# An antibody Fv against homocitrate synthase from Coriobacteriia

A phenylalanine near the end of the target chain offers a large aromatic side chain at this site, which is otherwise built mostly from helices bearing aliphatic and acidic residues. The target is homocitrate synthase from Coriobacteriia, possibly a single domain of it. All structures and outcomes here are computed, and none has been tested at the bench.

Target sequence: MDIQAIIDQVVETLREAPEKAQEIIADPAAAVEQITGHRLEEGDLASVAQGVLAKIGEEGGDLQEKLAGLGGSIGEAVSSLIGNNETFGNLLDNIFKK

Starting Fv: VH: QVQLVQSGAEVKKPGSSVKVSCKASGGTFSRYSISWVRQAPGQGLEWMGWILPVFGITNYAQKFQGRVIITADESSNTAYMELNSLKSEDTAVYYCAKSDVNPFSILLGPAINAFDIWGQGTMVTVSS VL: DIVLTQTPLSLPVSLGDQASISCRSSQSVQLSGSVNSLHWYLQKPGQSPKLLIYKASNRFSGVPDRFSGSGSGTDFTLKISRVEAEDLGVYFCSQSVFDYPRTFGAGTKLELK

Structure prediction before any mutation:
Amino acid sequence: MDIQAIIDQVVETLREAPEKAQEIIADPAAAVEQITGHRLEEGDLASVAQGVLAKIGEEGGDLQEKLAGLGGSIGEAVSSLIGNNETFGNLLDNIFKK
Amino acid sequence: QVQLVQSGAEVKKPGSSVKVSCKASGGTFSRYSISWVRQAPGQGLEWMGWILPVFGITNYAQKFQGRVIITADESSNTAYMELNSLKSEDTAVYYCAKSDVNPFSILLGPAINAFDIWGQGTMVTVSS
Amino acid sequence: DIVLTQTPLSLPVSLGDQASISCRSSQSVQLSGSVNSLHWYLQKPGQSPKLLIYKASNRFSGVPDRFSGSGSGTDFTLKISRVEAEDLGVYFCSQSVFDYPRTFGAGTKLELK
Repeated sequence: MDIQAIIDQVVETLREAPEKAQEIIADPAAAVEQITGHRLEEGDLASVAQGVLAKIGEEGGDLQEKLAGLGGSIGEAVSSLIGNNETFGNLLDNIFKK
Repeated sequence: QVQLVQSGAEVKKPGSSVKVSCKASGGTFSRYSISWVRQAPGQGLEWMGWILPVFGITNYAQKFQGRVIITADESSNTAYMELNSLKSEDTAVYYCAKSDVNPFSILLGPAINAFDIWGQGTMVTVSS
Repeated sequence: DIVLTQTPLSLPVSLGDQASISCRSSQSVQLSGSVNSLHWYLQKPGQSPKLLIYKASNRFSGVPDRFSGSGSGTDFTLKISRVEAEDLGVYFCSQSVFDYPRTFGAGTKLELK
């Protein structure tokens, strides 16, 4: 199972249809399975989340703008991630991958 | 298994405050969002607000904004709800209830999940 | 706020009857995909609410298969195929749509005739 390929598929899905962020947040295992055909355990879902968060923070990418454009709690969360990806990535490790 | 155990019943005078505790045992407290929901005698359920204890992030229902304070202490796995300026209309059973967060929802407050575990409830009676 | 309207408010039954409870929302509780953020709880007399059905149709762990949930968008139904004495109490629907305060229906009291 190639986690990076899964990350890439999820990121591409969010770039094309950013509103799907709500569905992924609501039920990540089901949503990732629908996108990729793989049903992931929580630790692997955390790795995918880290990869998606890293892509949101990339300079020159439009994923941040698309997700922030959703507004509300998701837009606010995306705005707070800029410059803090490593901190939030470490937090995901501590909570979900031990 | 996860349990939420609340502090005991309280009788209060109008104008005073109450602070109800909700101690979690089992599971992983850093992965919970805790909501407070009340039920006046013979009435339905009313959501008051939530906290994400790992960050201390709170959200309050508009009706309670300015009167309710929700806090958490990760070292004791305990959430608290304080309701100020009590009125007779605040007589109710107060419940804490949890939802799990997931890796994608950790930063957005309570996941859009149901309340899967509820505390036993705390009766607060406000009478002169 | 999203208003949830339950019907009926009181549902008298005999044991063994099929029961059906409706929950209608003032606006869609379906997220941008296919997830319906509507849940069902049972509150037995003197007890706290307990989760029965989450996300419209998923039975929570330990819930008997005589309980089923269905619906999408604004119209939802909870069915009990054969009512048992332990099923008596008040049923609430609830929604958890992003960026809306959580709300509950007024409840449906399932009681013996």

Numbering runs sequentially along each chain, without a standard antibody scheme.

In the starting model, CDR-H3 lays heavy-chain Pro103, Phe104, Ile106, Leu107 and Leu108 across a hydrophobic surface that includes target Ile25, Ala49, Phe88 and Phe96. Heavy-chain Arg31 pairs with target Glu42. CDR-L1 meets target Glu19, Gln22 and Glu23, while CDR-L3 reaches target Ser73. This design is the first lead, and each candidate is built on and compared with the current lead.

## Candidate 1

Light-chain Val97Thr is predicted to impair binding severely. Neither side chain at this CDR-L3 position keeps a steady hold on the target. Nearby, however, light-chain Asp99 loses its contact with target Gly72 and its hydrogen bond to the backbone of target Ser73, and heavy-chain Pro103 leaves target Glu42. Fresh contacts elsewhere, such as light-chain Tyr100 with target Ser73, do not compensate. Exchanging a methyl for a hydroxyl may disturb how the loop is supported.

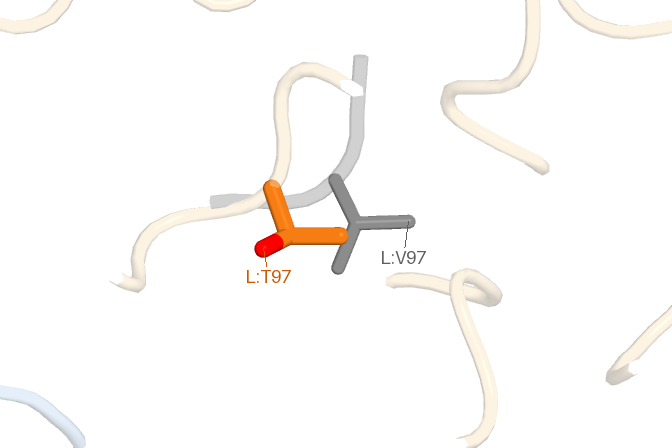
Light-chain Val97Thr, with the old side chain gray and the new one orange; target residues, blue in these close-ups, are too distant to appear here. Dashes in these pictures mark polar contacts in a single prediction; the text follows the consensus of the predictions, so the two can differ.

## Candidate 2

Light-chain Leu31Tyr scores below the current lead. The leucine in CDR-L1 rests against target Gln22, and the tyrosine keeps that contact while extending to target Ala26. Its neighbor, light-chain Ser32, lets go of target Glu19, backbone hydrogen bond included, and heavy-chain Pro103 loses target Glu42. The larger ring plausibly buys extra surface at the cost of the loop's polar fit.

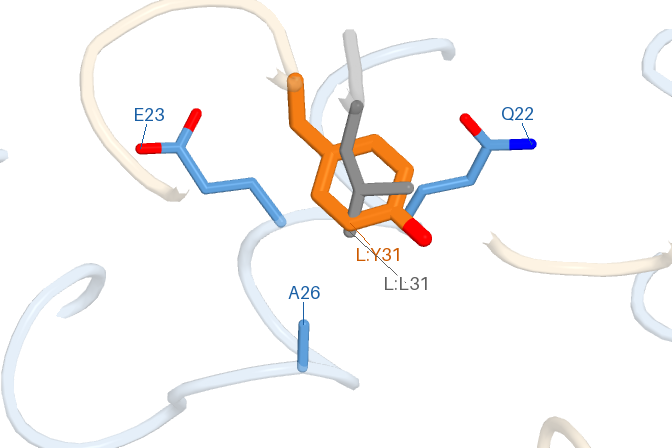
Light-chain Leu31Tyr beside target Gln22, Glu23 and Ala26.

## Candidate 3

Heavy-chain Pro103Leu + Leu107Arg + Asn113Ile is computed to be highly unfavorable, and the Fv can no longer be placed reliably on the target. In the current lead, heavy-chain Pro103 nestles among target Glu42, Leu45, Ala46 and Phe96, heavy-chain Leu107 meets target Leu81 and Phe88, and heavy-chain Asn113 only grazes target Ala26. Losing the proline's rigidity or bringing a charge to a hydrophobic patch could each be costly, but these CDR-H3 replacements cannot be judged separately.

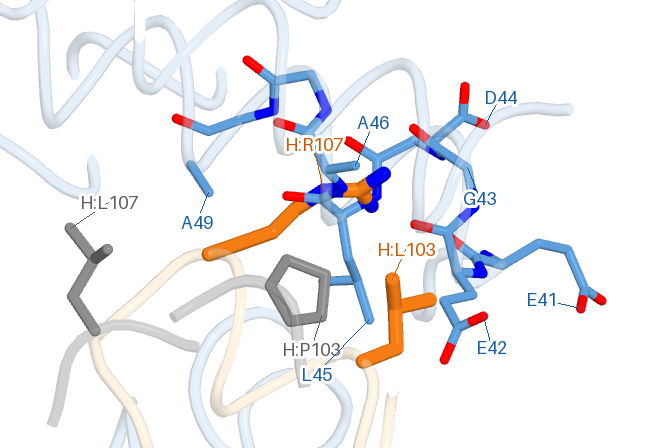
Heavy-chain Pro103Leu + Leu107Arg laid onto the earlier design's pose, near target Glu42, Leu45, Ala46 and Ala49.

## Candidate 4

Heavy-chain Arg31Leu + Leu108Met with light-chain Val35Trp is predicted to bind far more weakly. No trustworthy pose emerges. Leucine cannot reproduce the salt bridge from CDR-H1 to target Glu42, and methionine is a more flexible substitute against target Ile25, Ile74 and Ala77. Tryptophan adds considerable bulk where the valine only brushes target Glu23 and Ala26. Any of these could contribute.

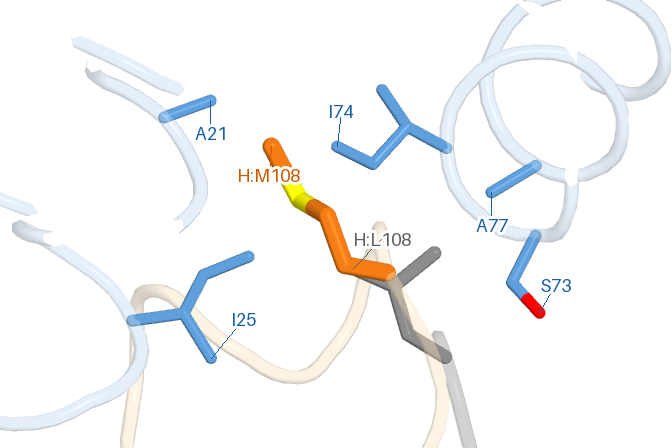
Heavy-chain Leu108Met among target Ala21, Ile25, Ser73, Ile74 and Ala77.

## Candidate 5

Heavy-chain Phe55Asn + light-chain Ser96Gly is predicted to improve binding. The phenylalanine in CDR-H2 leans on target Leu91, whereas the asparagine has no lasting contact. Light-chain position 96 stays clear of the target before and after. Heavy-chain Leu107 gains target Ala49, while heavy-chain Ile106 loses target Ile95. These shifts do not readily explain the gain, though the loops may settle more comfortably. Both replacements carry forward in the new lead.

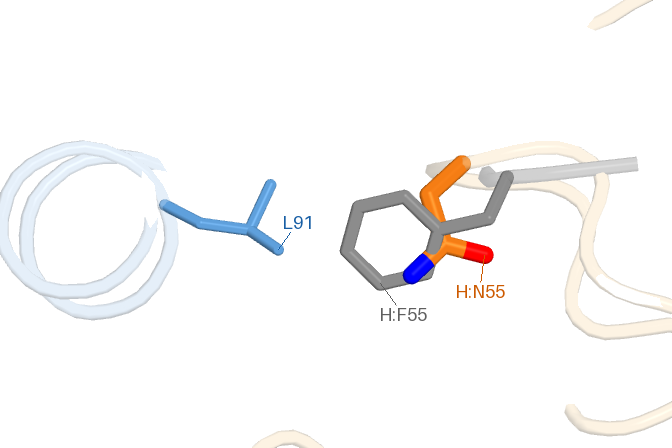
Heavy-chain Phe55Asn beside target Leu91.

## Candidate 6

Heavy-chain Phe104Val with light-chain Phe98Val + Asp99Glu scores far below the current lead, with no dependable placement. Heavy-chain Phe104 fills a hollow lined by target Ile24, Ile25, Pro28, Val48 and Ala49, which valine probably leaves partly empty. The candidate also removes the light-chain ring lying against target Gln22, Ile25 and Ile74, and lengthens the acidic residue that hydrogen-bonds to target Ser73. The blame cannot be apportioned.

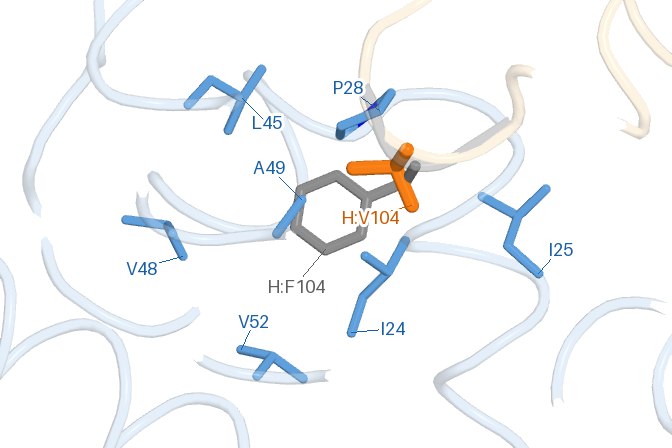
Heavy-chain Phe104Val with target Ile24, Ile25, Pro28, Val48 and Ala49 around it.

## Candidate 7

Heavy-chain Phe104Leu + Leu107Ile + Gly109Phe is predicted to be very damaging. The pose again becomes uncertain. The hollow loses its aromatic ring, and a beta-branched residue replaces the leucine that now spans target Ala49, Leu53, Leu81, Phe88 and Leu92. A phenylalanine also arrives where glycine skims target Ile25 and Ala77. All the new side chains are hydrophobic, so shape or loop conformation is a likelier problem than polarity.

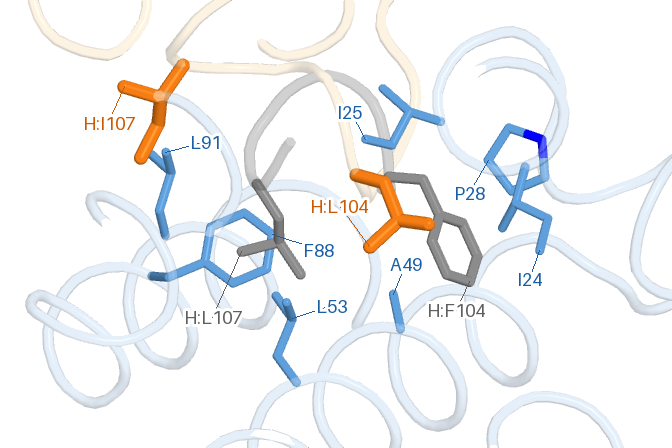
Heavy-chain Phe104Leu + Leu107Ile near target Ile25, Pro28, Ala49, Leu53 and Phe88.

## Candidate 8

A large loss of binding is predicted for light-chain Ser32Val + Asp99Asn. Valine still touches target Glu19 but lacks the serine's hydrogen bond to its backbone. Asparagine contacts target Gly71, giving up the aspartate's contact with target Gly72 and its hydrogen bonds to target Ser73. Heavy-chain Ile106 picks up target Phe88 as heavy-chain Leu107 drops target Leu92. The lost hydrogen bonds are the likely cause, although the share of each replacement is unknown.

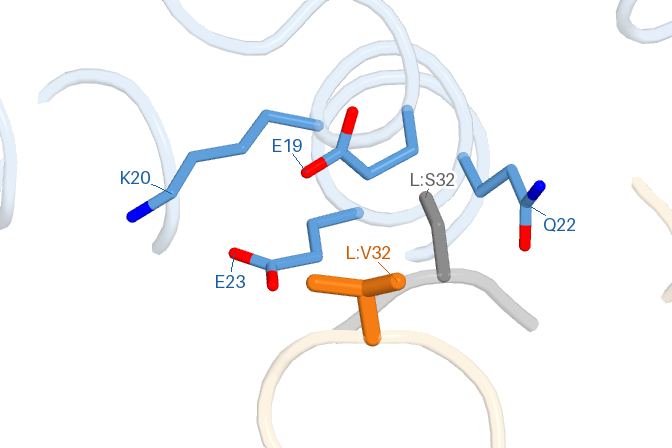
Light-chain Ser32Val beside target Glu19, Lys20, Gln22 and Glu23.

## Candidate 9

Heavy-chain Ile106Asp with light-chain Leu31Gly + Ser32Lys is computed to be strongly unfavorable and yields no settled pose. A carboxylate replaces the isoleucine against target Phe96, glycine removes the side chain resting on target Gln22, and lysine displaces the serine bonded to target Glu19. Lysine might seem suited to a glutamate neighbor, but the serine's bond is to the backbone, where close fit probably matters more than opposite charge. The individual effects remain unresolved.

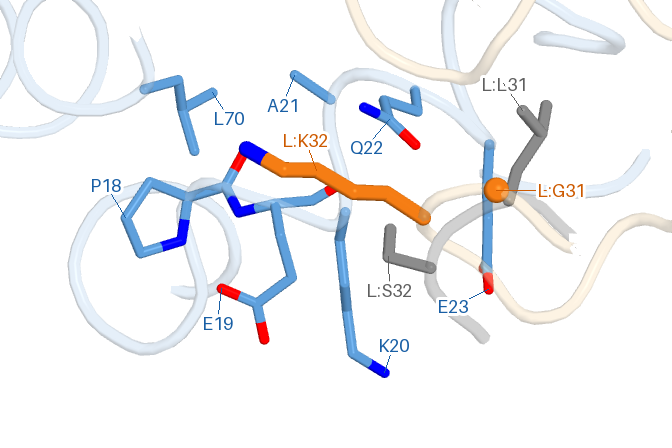
Light-chain Ser32Lys + Leu31Gly laid onto the earlier design's pose, near target Glu19, Lys20, Gln22 and Glu23.

## Candidate 10

Heavy-chain Phe104Trp with light-chain Gly96Ser + Val97Thr is predicted to bind much more weakly. Tryptophan keeps the phenylalanine's partners and adds target Val10 and Val52, but the pose shifts. Heavy-chain Arg31 loses target Glu42 and Ile95, and heavy-chain Asn102 loses target Pro28, although heavy-chain Asn59 finds a hydrogen bond to target Glu76. Neither light-chain position holds the target. Since Val97Thr is unfavorable alone and Gly96Ser undoes part of candidate 5, the larger ring need not be responsible.

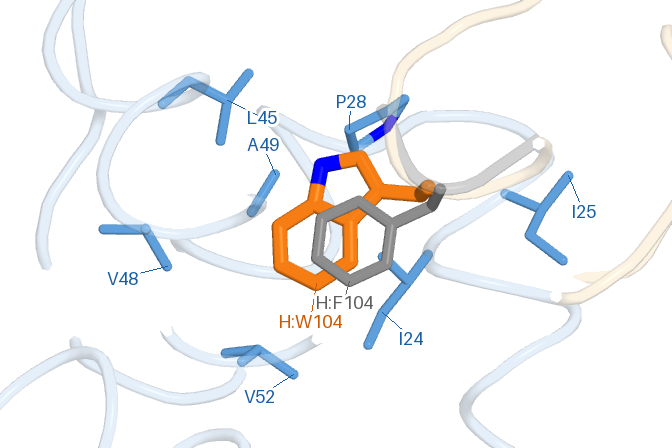
Heavy-chain Phe104Trp among target Ile24, Ile25, Pro28, Val48, Ala49 and Val52.

## Candidate 11

Heavy-chain Ile112Tyr is predicted to be advantageous. The isoleucine in CDR-H3 sits against target Ala26, while the tyrosine makes only a glancing contact with target Ser73. Light-chain Phe98 also loses target Ile74. The contacts therefore offer no explanation, although the gain belongs to this single replacement. It joins the current lead.

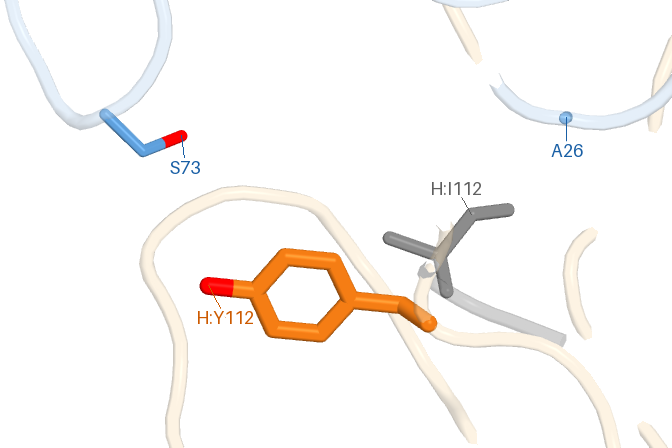
Heavy-chain Ile112Tyr with target Ala26 and Ser73.

## Candidate 12

Heavy-chain Leu107Gly with light-chain Val35His + Phe98Leu scores above the current lead. Glycine surrenders all the leucine's hydrophobic contacts, but heavy-chain Ile106 now meets target Phe88. Histidine keeps the valine's contact with target Glu23 and adds a hydrogen bond, a natural role for a donor beside an acidic residue. Light-chain Leu98 rests on target Ile74 instead of target Gln22 and Ile25.

Heavy-chain Tyr112 gains target Gln22 and heavy-chain Leu108 gains target Ser73, while light-chain Lys55 loses a salt bridge to target Asp27. The smaller side chains may allow the loops to repack, but no replacement can take sole credit. All three are carried forward.

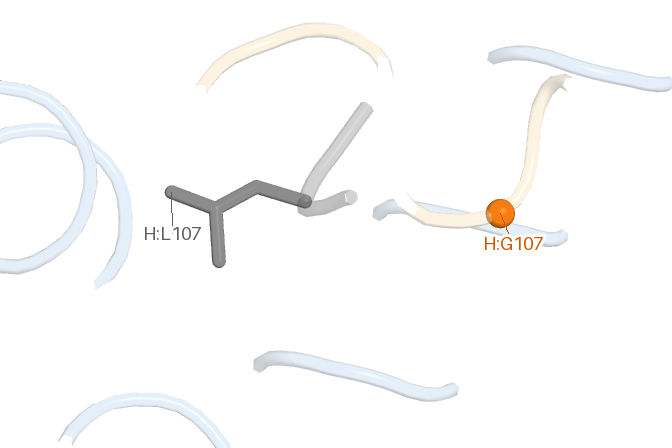
Heavy-chain Leu107Gly, with the old binder laid onto the new pose and no target residue near enough to draw.

## Candidate 13

Light-chain Ser34Arg is predicted to be tolerated, leaving binding about unchanged. Serine and arginine both merely brush target Glu23, so the added charge forms no salt bridge. Heavy-chain Pro103 loses target Glu42 with little apparent cost. The current lead keeps its serine.

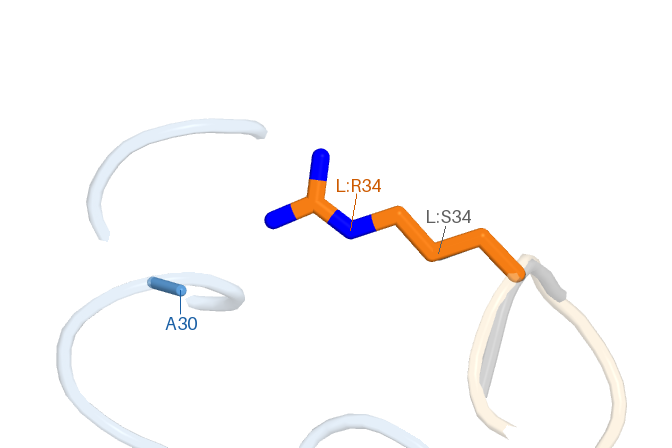
Light-chain Ser34Arg near target Ala30.

## Candidate 14

Heavy-chain Arg31Ile + Asn102His is predicted to impair binding sharply. The arginine pairs with target Glu42, hydrogen-bonds to the backbone of target Ile95 and lies along target Ile95 and Phe96. Isoleucine retains only a faint touch on target Ile95. Histidine stays against target Pro28 but loses the asparagine's bond to the backbone of target Ile25, and heavy-chain Phe104 slips off that same residue. Removing these polar anchors together probably loosens the heavy chain's grip.

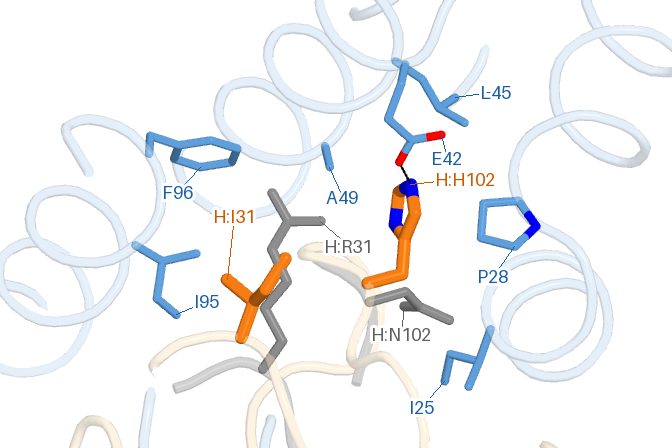
Heavy-chain Asn102His + Arg31Ile with target Ile25, Pro28, Glu42, Ile95 and Phe96.

## Candidate 15

Light-chain Asp99Gly is computed to be highly unfavorable, enough on its own to leave the pose undetermined. In the current lead, the aspartate lies against target Gly71, Gly72 and Ser73, hydrogen-bonding to the backbone of the latter two and to the serine side chain. A short carboxylate suits the exposed amides at the start of a helix. Glycine has no such group and may also loosen CDR-L3.

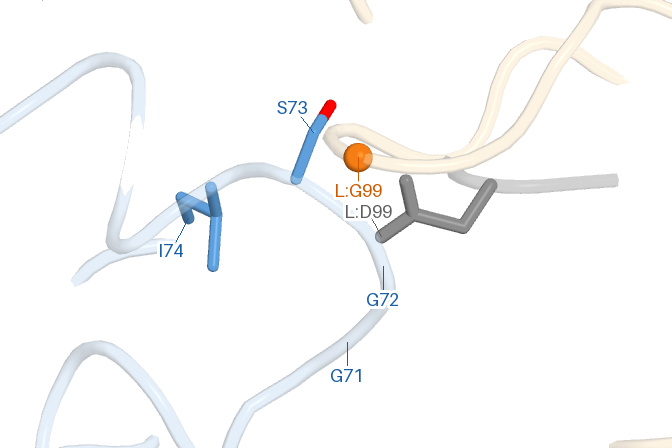
Light-chain Asp99Gly beside target Gly71, Gly72, Ser73 and Ile74.

## Candidate 16

Heavy-chain Ser30Asp with light-chain Leu31Thr + Ser32Ala scores well below the current lead, by a wide margin. Heavy-chain position 30 only grazes target Ile95 in either form. Threonine keeps target Gln22 but loses target Glu23, and alanine forfeits the serine's hydrogen bonds with target Glu19, Gln22 and Glu23. Light-chain His35 also loses its bond to target Glu23, and heavy-chain Tyr112 leaves target Gln22. The breakdown of the CDR-L1 network is the most plausible cause.

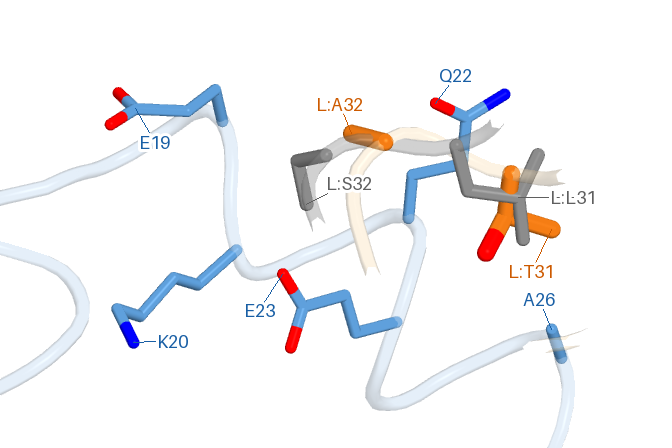
Light-chain Ser32Ala + Leu31Thr near target Glu19, Gln22, Glu23 and Ala26.

## The final design

Candidate 12 is the best design overall. It carries heavy-chain Phe55Asn + Leu107Gly + Ile112Tyr and light-chain Val35His + Ser96Gly + Phe98Leu. Its interface is confidently modelled, and it is predicted to bind far more tightly than the starting Fv.

Final Fv: VH: QVQLVQSGAEVKKPGSSVKVSCKASGGTFSRYSISWVRQAPGQGLEWMGWILPVNGITNYAQKFQGRVIITADESSNTAYMELNSLKSEDTAVYYCAKSDVNPFSIGLGPAYNAFDIWGQGTMVTVSS VL: DIVLTQTPLSLPVSLGDQASISCRSSQSVQLSGSHNSLHWYLQKPGQSPKLLIYKASNRFSGVPDRFSGSGSGTDFTLKISRVEAEDLGVYFCSQGVLDYPRTFGAGTKLELK

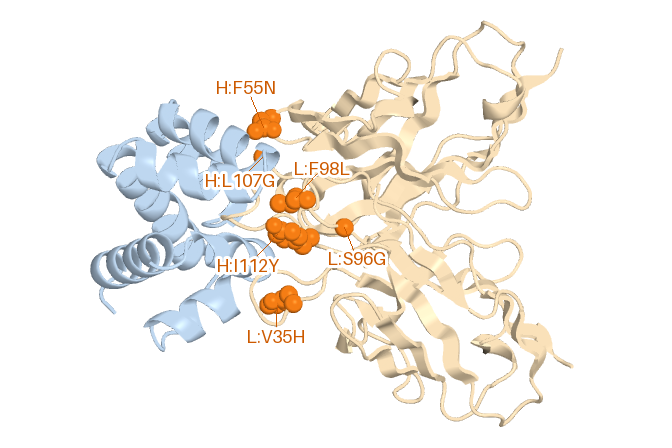
The final complex, with the target pale blue, the binder pale orange and side chains that differ from the start as orange spheres.

## What this target wants from a binder

The predictions favor a hydrophobic CDR-H3 center surrounded by precisely placed polar groups. Heavy-chain Phe104 fills the hollow around target Ile25 and Ala49, supported by a rigid heavy-chain Pro103 and aliphatic heavy-chain Ile106 and Leu108. Every candidate changing these residues fares poorly, though always with other replacements present. Tyrosine is preferred over isoleucine at heavy-chain 112 and ends up against target Gln22, Ile25 and Ala26.

The best-supported polar anchor is light-chain Asp99 at target Gly72 and Ser73. The models also favor a long, basic heavy-chain Arg31 for target Glu42, an amide at heavy-chain 102 for the backbone of target Ile25, and a small hydroxyl at light-chain 32 for the backbone of target Glu19. Light-chain His35 supplies a hydrogen bond to target Glu23, while light-chain 34 accepts serine or arginine.

The predictions argue against tyrosine at light-chain 31, threonine at light-chain 97 and, less directly, charges on the hydrophobic face of CDR-H3. They do not reward bulk for its own sake: the best design has smaller side chains at heavy-chain 55 and 107 and light-chain 96 and 98, with its main polar anchors intact.